# Designing a minibinder for an HTH hxlR-type domain-containing protein

The site on this alphaproteobacterial HTH hxlR-type domain-containing protein posed a mixed chemical problem. Its largely helical surface combined aliphatic side chains, a tryptophan and small glycine and alanine residues with charged groups. A 76-residue minibinder had to cover the nonpolar parts while accommodating those charges. All structures were modelled, and every stated effect on binding came from a computed interface score rather than an experiment.

Target: MGGRYKLHILCVLHRGPLRFGEIGRSLVKGCLGKPITPRILSRELKDMTELGLLHRKEYPVVPKRVEYSLAPRGKALLPILTEIVRWGATGAHEDILEVPQNRH

Starting binder: PDEKIRFIKLIEELLEDVLQLSIDIIKEEIRKTAGDSGELKKEQVEQAEAHIRKIFEEQKPIIVRLLLRRLMEEDQ

The predicted pose of the binder on its target:
């Protein structure tokens, strides 16, 4: 299924602006072991920019330089999503992989 | 209304990403703990994956509403 890259894109942009190619390379490390195609990455970045999660900045220089960064909406969502990831992993770990604890 | 629908779709995509990442984390923990037991590891992974999906499905309506409100407020 396509469209499973938005969280990872938020993550790689957490530290600052990146160009298209830099985002693509960073995603290979964090993605499902599959490289994202440039066409899919372009579509995801466009969608996220239109939804107000990212800023796209085009610099008036030669050769043309385009950078993406987290907009305020994207910056606000990322820590929330990260905590939900931790909650899901911790809950499954405690309920399935460990003896239940008495804390209810 | 059109903006709300787009945000709901975005949230659903993000939650799928969150779900998969949570699953990936548990798969890694199982691999570290199980060692070389391939058959046992597969059963544990399937069980953990099913459990995480159940938890997310049960909480999804609440999570969607909270994230939607957050997205709408940040637009200000």
């Amino acid at each position: 299924m396509g469209g499973r890259y938005k969280l990872h894109i938020l993550c790689v942009l957490h530290r600052g602006p990146l160009r298209f190619g830099e985002i693509g390379r960073s995603l290979v490390k964090g993605c499902l072991g599959k490289p994202i195609t440039p066409r899919i990455l372009s579509r995801e970045l466009k969608d996220m920019t239109e939804l107000g999660l990212l800023h796209r900045k085009e610099y008036p220089v030669v050769p043309k330089r385009v950078e993406y960064s987290l907009a305020p909406r994207g910056k606000a969502l990322l820590p929330i999503l990260t905590e939900i990831v931790r909650w899901g992993a911790t809950g499954a770990h405690e309920d399935i992989l460990e003896v239940p604890q008495n804390r209810h | 209304p059109d903006e709300k629908i787009r945000f709901i779709k975005l949230i659903e995509e993000l939650l799928e990403d969150v779900l998969q990442l949570s699953i990936d984390i548990i798969k890694e923990e199982i691999r570290k703990t199980a060692g070389d037991s391939g058959e046992l590891k597969k059963e544990q992974v399937e069980q953990a994956e099913a459990h995480i999906r159940k938890i997310f499905e049960e909480q999804k309506p609440i999570i969607v509403r909270l994230l939607l409100r957050r997205l709408m407020e940040e637009d200000q």

The binder presented two helices and a C-terminal loop to the target. Each mutant was made from, and compared with, the current lead, which was initially the starting binder. Changes always refer to binder residues, and target residues are identified as such.

## L10→F/Q20→H/F56→A/L67→I

This mutant ranked far lower than the starting binder and could not be placed reliably on the target. In helix 1, L10 had rested against target K6, L51 and L53, and Q20 against target R4. In helix 2, F56 had covered target I84, W87 and G88, while L67 met target I80. Removing the F56 ring plausibly left a hollow, but the changes could not be judged separately.

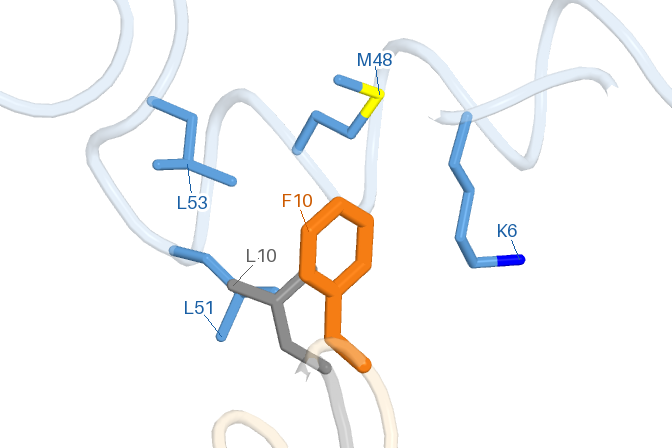
L10→F beside target K6, M48, L51 and L53, with the old side chain gray, the new one orange and target residues blue. Each close-up shows one of several predicted models, with close polar atoms joined by dashes; the description keeps to bonds found in a majority of the models.

## L10→D/Q47→H

The pair was far inferior by the score, and no dependable complex emerged. Aspartate would put a charge where L10 had met target L51 and L53, and shielding a carboxylate from water is costly. That seemed the likelier cause, since Q47 in helix 2 had only grazed target I96.

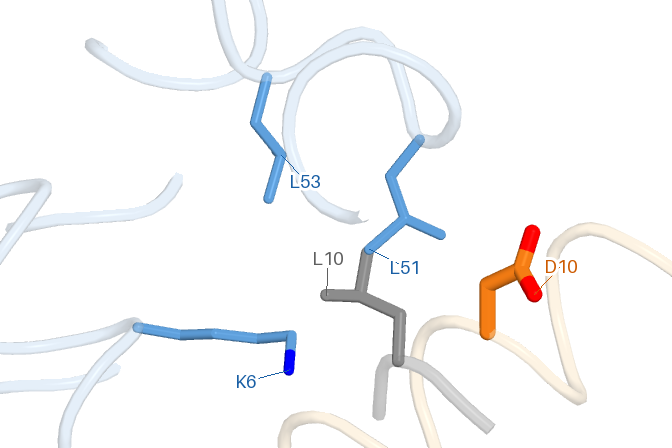
L10→D beside target K6, L51 and L53.

## L10→M

Methionine at position 10 ranked lower. It kept the leucine's contacts with target K6, L51 and L53 and also reached target D47 and M48. The wider reach did not explain the decline, though a flexible chain may have been costlier to hold in place.

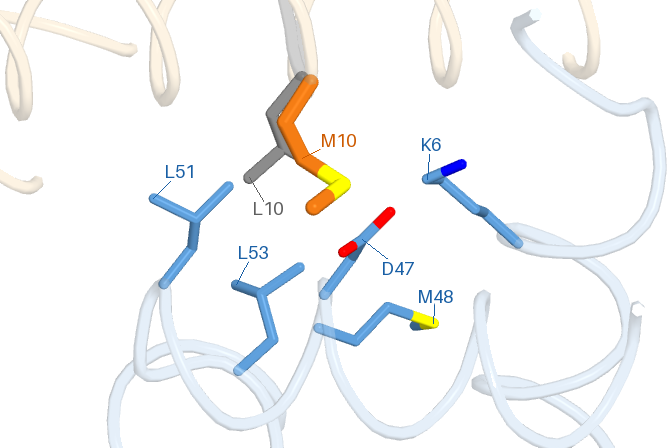
L10→M beside target K6, D47, M48, L51 and L53.

## E3→D/A48→Q/F56→L/D75→E

These changes left the design ranked far lower, with its docking uncertain. E3 and A48 had been marginal, brushing target R73 and I96 respectively. F56→L removed the aromatic ring next to target W87, and D75→E lengthened the loop residue that had formed a salt bridge with target R73. Either could have disturbed the fit.

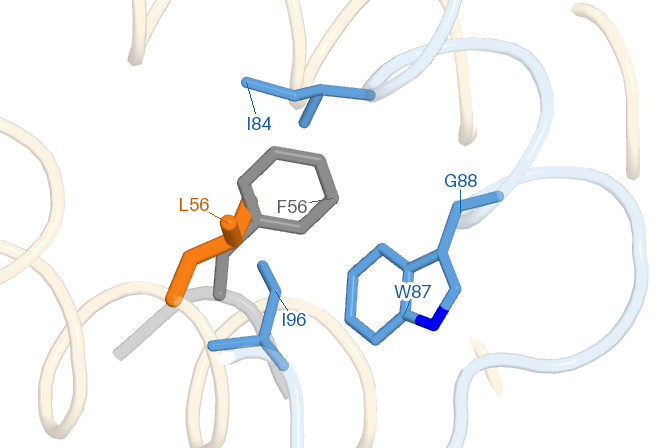
F56→L with target I84, W87, G88 and I96.

## E3→Y/R6→F/L67→A/L71→M

The mutant was far inferior by the score and had no trustworthy binding geometry. Early in helix 1, aromatic rings replaced E3 and R6, the latter a neighbor of target L51. Late in helix 2, alanine shortened the side chain that had met target I80, and methionine replaced the leucine against target R73 and L77. Both ends of the helix pair had changed, so the cause remained open.

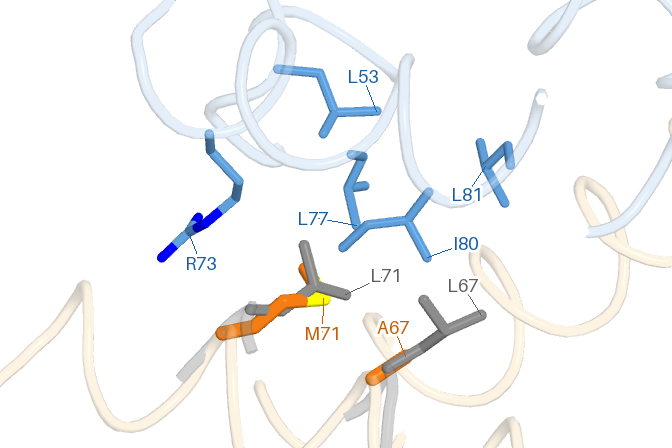
L71→M and L67→A, laid onto the earlier design's pose, with target L53, R73, L77, I80 and L81.

## E3→D/I52→H/I55→M/Q59→F

This combination ranked lower. In helix 2, H52 met target G88 where isoleucine had met A92. M55 lost the isoleucine's hold on target W87, although F59 kept the glutamine's contact with that ring. D3 made no lasting contact.

Elsewhere, binder L21 gained target L7, but Q20 left target R4 and F56 left target I84. Binder S22 still touched target V85 but lost its hydrogen bond to that backbone. The losses suggested a small, unfavorable shift of both helices.

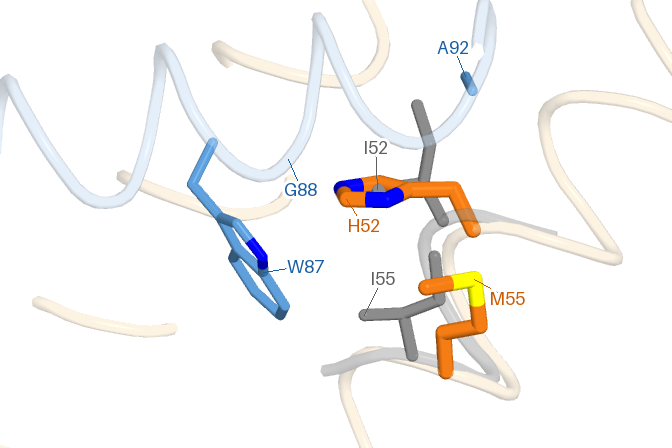
I52→H and I55→M beside target W87, G88 and A92.

## A48→S

Serine at position 48 ranked about level with the current lead and was not kept. The alanine in helix 2 had only skimmed target I96, and serine found no steady partner, while binder I55 gained target A92. The position appeared peripheral enough to accept a hydroxyl.

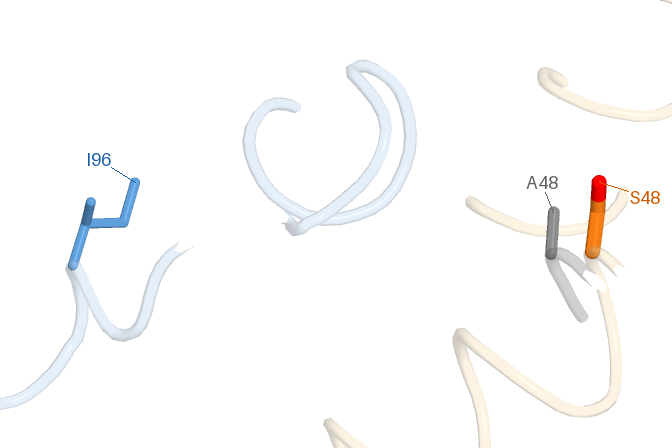
A48→S near target I96.

## L10→V/Q20→Y/E29→H/F56→L

The score put this mutant far lower, and its position on the target was unresolved. Valine would reach less far toward target L51 and L53, and leucine would offer target W87 less surface than F56 had. Rings also replaced Q20, beside target R4, and E29, at the edge of target H93. Lost nonpolar coverage was a reasonable but unproven explanation.

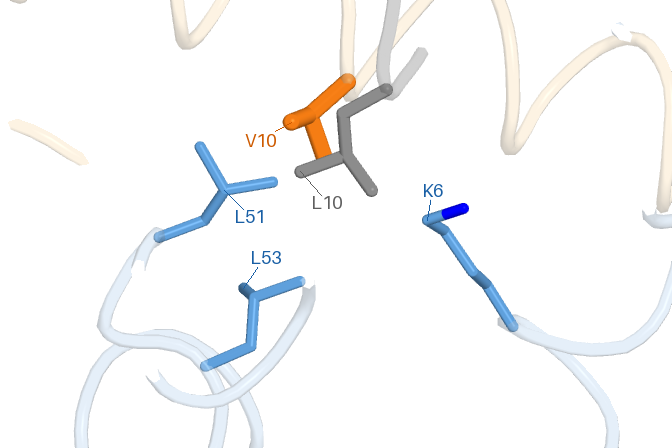
L10→V beside target K6, L51 and L53.

## L10→I/D17→I

With two new isoleucines in helix 1, the design was far inferior by the score and gave no credible complex. D17 had lain against target R4 and L7 and hydrogen-bonded to the L7 backbone, which an isoleucine side chain cannot do. At position 10, branching closer to the main chain may also have spoiled the fit.

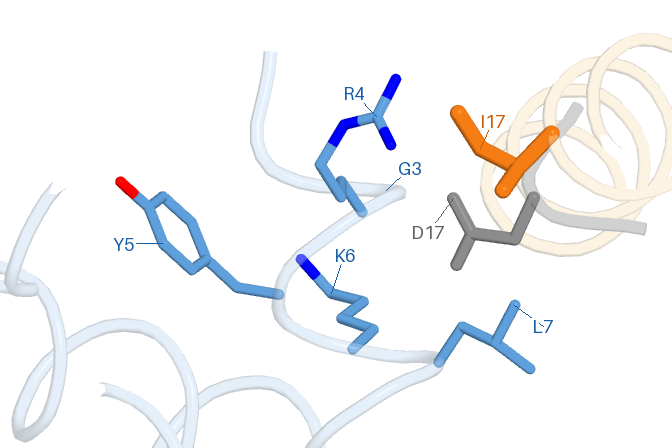
D17→I beside target G3, R4, Y5, K6 and L7.

## L71→Q

This single change ranked far lower and left the binder without a reliable placement. L71, at the end of helix 2, had nestled against target R73 and L77 and made a backbone hydrogen bond with R73. Glutamine has the same backbone, so the likely problem was a polar amide in a spot suited to hydrocarbon.

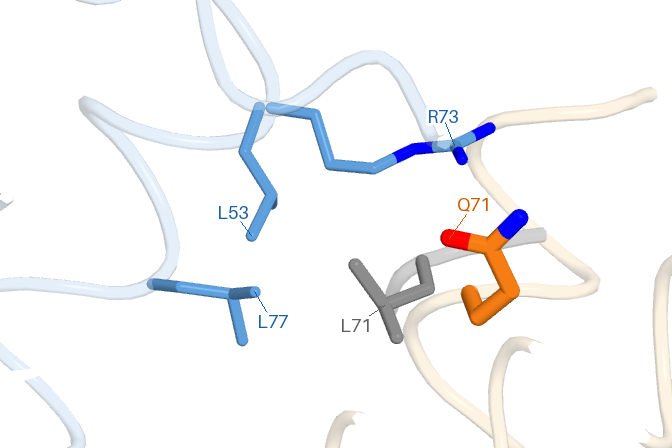
L71→Q beside target L53, R73 and L77.

## L10→F

On its own, phenylalanine ranked about the same as leucine and was not adopted. The ring kept target K6, L51 and L53 and added M48. Small gains also appeared between binder E13, L21 and A48 and target K6, L7 and I96 respectively. The pocket apparently had room for a ring without rewarding it, so this change alone did not account for the first mutant's result.

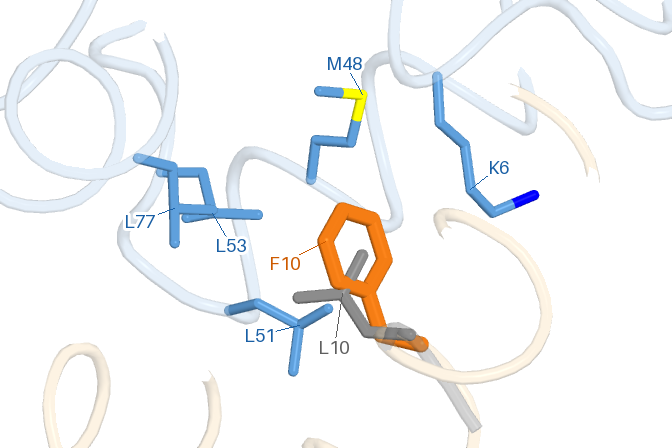
L10→F beside target K6, M48, L51, L53 and L77.

## L14→N/V18→I/L21→I/L71→Q

The design ranked far lower, with no convincing docked model. It contained L71→Q, which had been enough for such a drop by itself. In helix 1, asparagine brought polarity to the contact between L14 and target K6, L7 and L81, while isoleucines reshaped positions 18 and 21 next to target V85. Their own effects were masked.

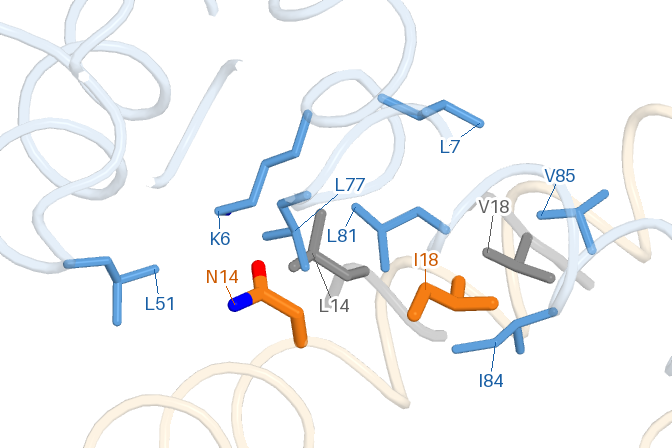
V18→I and L14→N with target K6, L7, L51, L77, L81, I84 and V85.

## S22→A

Alanine was inferior to serine by the score. It still lay against target G88 but lacked the hydroxyl that had bonded to the backbone of target V85, and binder F56 lost its contact with G88. This helix 1 position seemed to benefit from a small side chain that could also form a hydrogen bond.

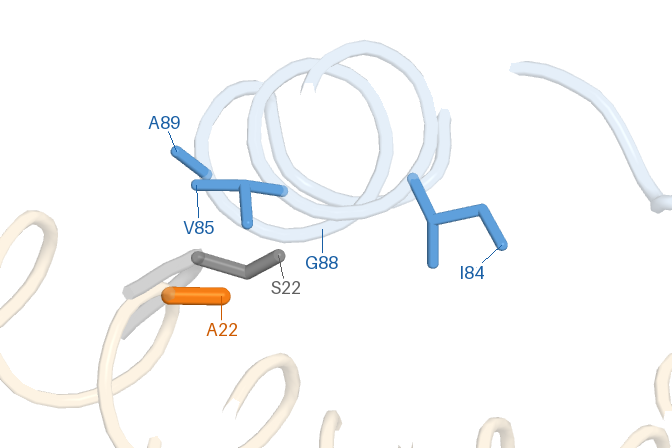
S22→A beside target I84, V85, G88 and A89.

## V18→A

Alanine at position 18 ranked higher, and this mutant became the current lead. The valine in helix 1 had pressed against target L81, I84 and V85, whereas alanine only brushed L7, I84 and V85. Meanwhile, binder L15 gained target I84 and binder I63 gained target W87. Removing bulk probably let the neighboring surfaces settle together.

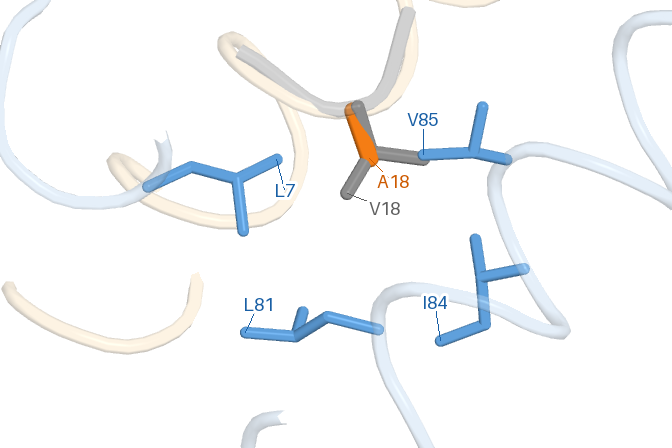
V18→A beside target L7, L81, I84 and V85.

## L15→K/D17→A/F56→W/E74→Q

Against the V18→A design, this mutant was far inferior by the score and could not be docked with confidence. Lysine put a charge where L15 had met target I84, and alanine removed the D17 carboxylate beside the target L7 backbone. Tryptophan may have crowded the space F56 filled over target I84, W87 and G88. Loop residue E74 also lost its charge next to target R73. No single cause could be identified.

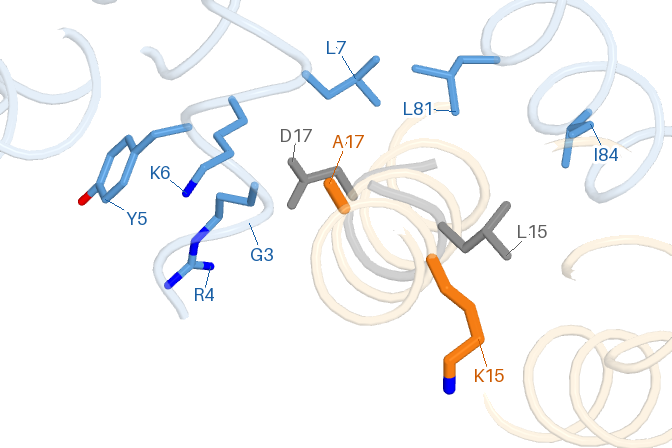
D17→A and L15→K with target R4, K6, L7, L81 and I84.

## T33→R

Arginine left the ranking essentially unchanged and was not carried forward. T33, late in helix 1, had no steady partner, and the longer side chain reached target L97. That contact may have been too exposed to matter.

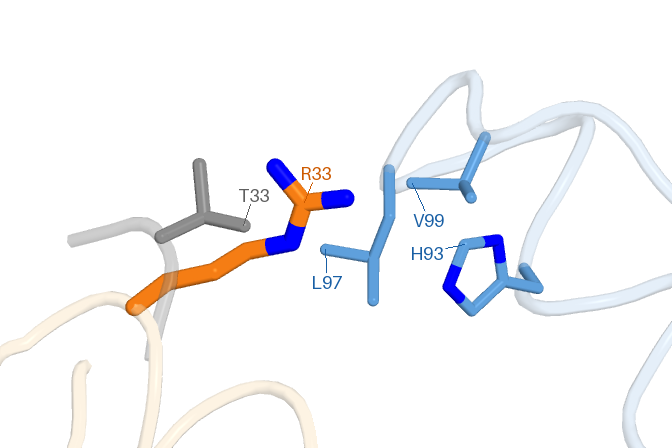
T33→R near target H93, L97 and V99.

## H51→F/Q59→N

This helix 2 pair was superior by the score and joined V18→A in the current lead. H51 had been hydrogen-bonded to the backbone of target G91. Phenylalanine gave up that bond and lay across target G91, A92 and D95, where the small glycine and alanine plausibly left room for a flat nonpolar ring. N59 kept the contact with target W87. The ring was the more visible difference, but neither change was tested alone.

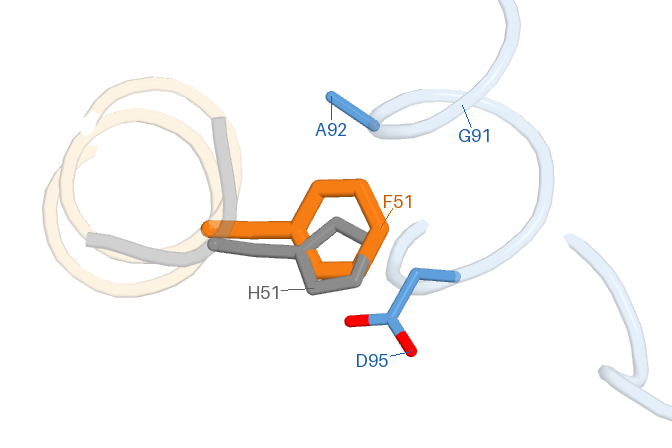
H51→F beside target G91, A92 and D95.

## Q20→E/L21→M/I55→L/D75→K

The mutant ranked higher, and all four changes entered the current lead. In helix 1, L21 had touched target V85, and the longer methionine spanned target L7, H8 and V85. L55 preserved the contact with target W87. E20 lost the glutamine's faint contact with target R4, and K75 grazed target P72 where aspartate had by then only grazed R73.

Binder E74 gained a backbone hydrogen bond with target R73, while binder E3 lost a salt bridge to that arginine. The methionine's wider coverage was a plausible contributor, although its share was not isolated.

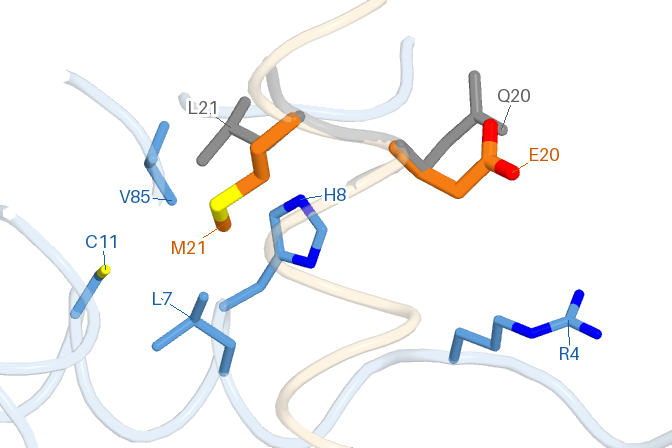
L21→M and Q20→E with target R4, L7, H8, C11 and V85.

## D36→A/L71→V

The score barely distinguished this pair from the current lead, which stayed in place. Loop position 36 had no lasting target contact before or after. V71 retained the leucine's contacts with target R73 and L77 and the backbone hydrogen bond. Binder L67 gained target L77 as binder R70 lost it, and the salt bridge from E3 returned. Set beside the glutamine result, this suggested that nonpolar character mattered more than length at position 71.

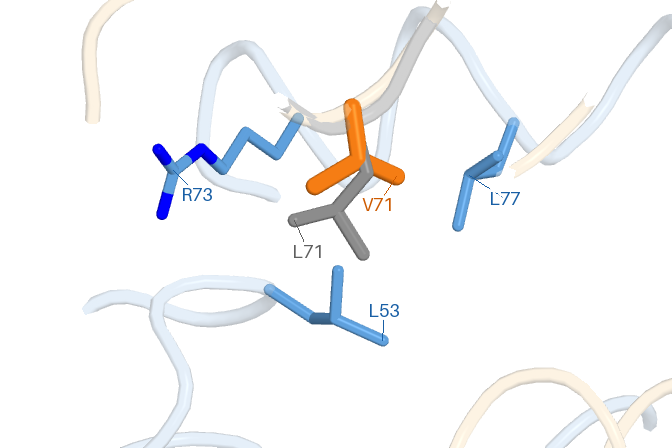
L71→V beside target L53, R73 and L77.

## The final design

The best design carried V18→A/Q20→E/L21→M/H51→F/I55→L/Q59→N/D75→K. It ranked far higher than the starting binder, and its interface was predicted with confidence.

Final binder: PDEKIRFIKLIEELLEDALEMSIDIIKEEIRKTAGDSGELKKEQVEQAEAFIRKLFEENKPIIVRLLLRRLMEEKQ

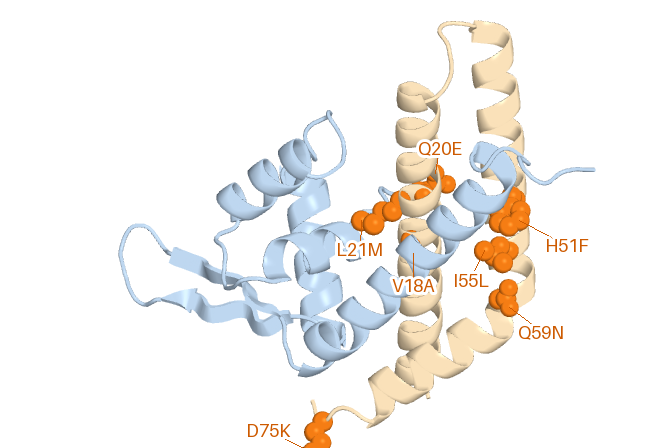
The whole final complex, with the target pale blue, the binder pale orange and side chains that differ from the start shown as orange spheres.

## What the target wanted from a binder

The predictions favored a long nonpolar face with specific polar anchors. On helix 1, leucine or phenylalanine at position 10 covered target L51 and L53, and L14 met target L7 and L81. A small alanine was preferred at 18, and S22 supplied a hydroxyl for the target V85 backbone. The best model also had M21 spanning target L7, H8 and V85, D17 bonded to the target K6 and L7 backbone, and salt bridges from binder R6 and E13 to target E50 and K6.

On helix 2, F51 covered target G91 and A92, while L55, F56, N59 and I63 gathered around target W87. L67 met target I80, and position 71 suited a nonpolar residue, leucine or valine, against target R73 and L77.

The clearest things to avoid were glutamine at 71, methionine at 10 and loss of the hydroxyl at 22. Every mutant that replaced D17 or F56 ranked far lower, though always with other changes present. Changes at peripheral positions 33 and 48 made little difference, and added contacts alone did not ensure stronger predicted binding.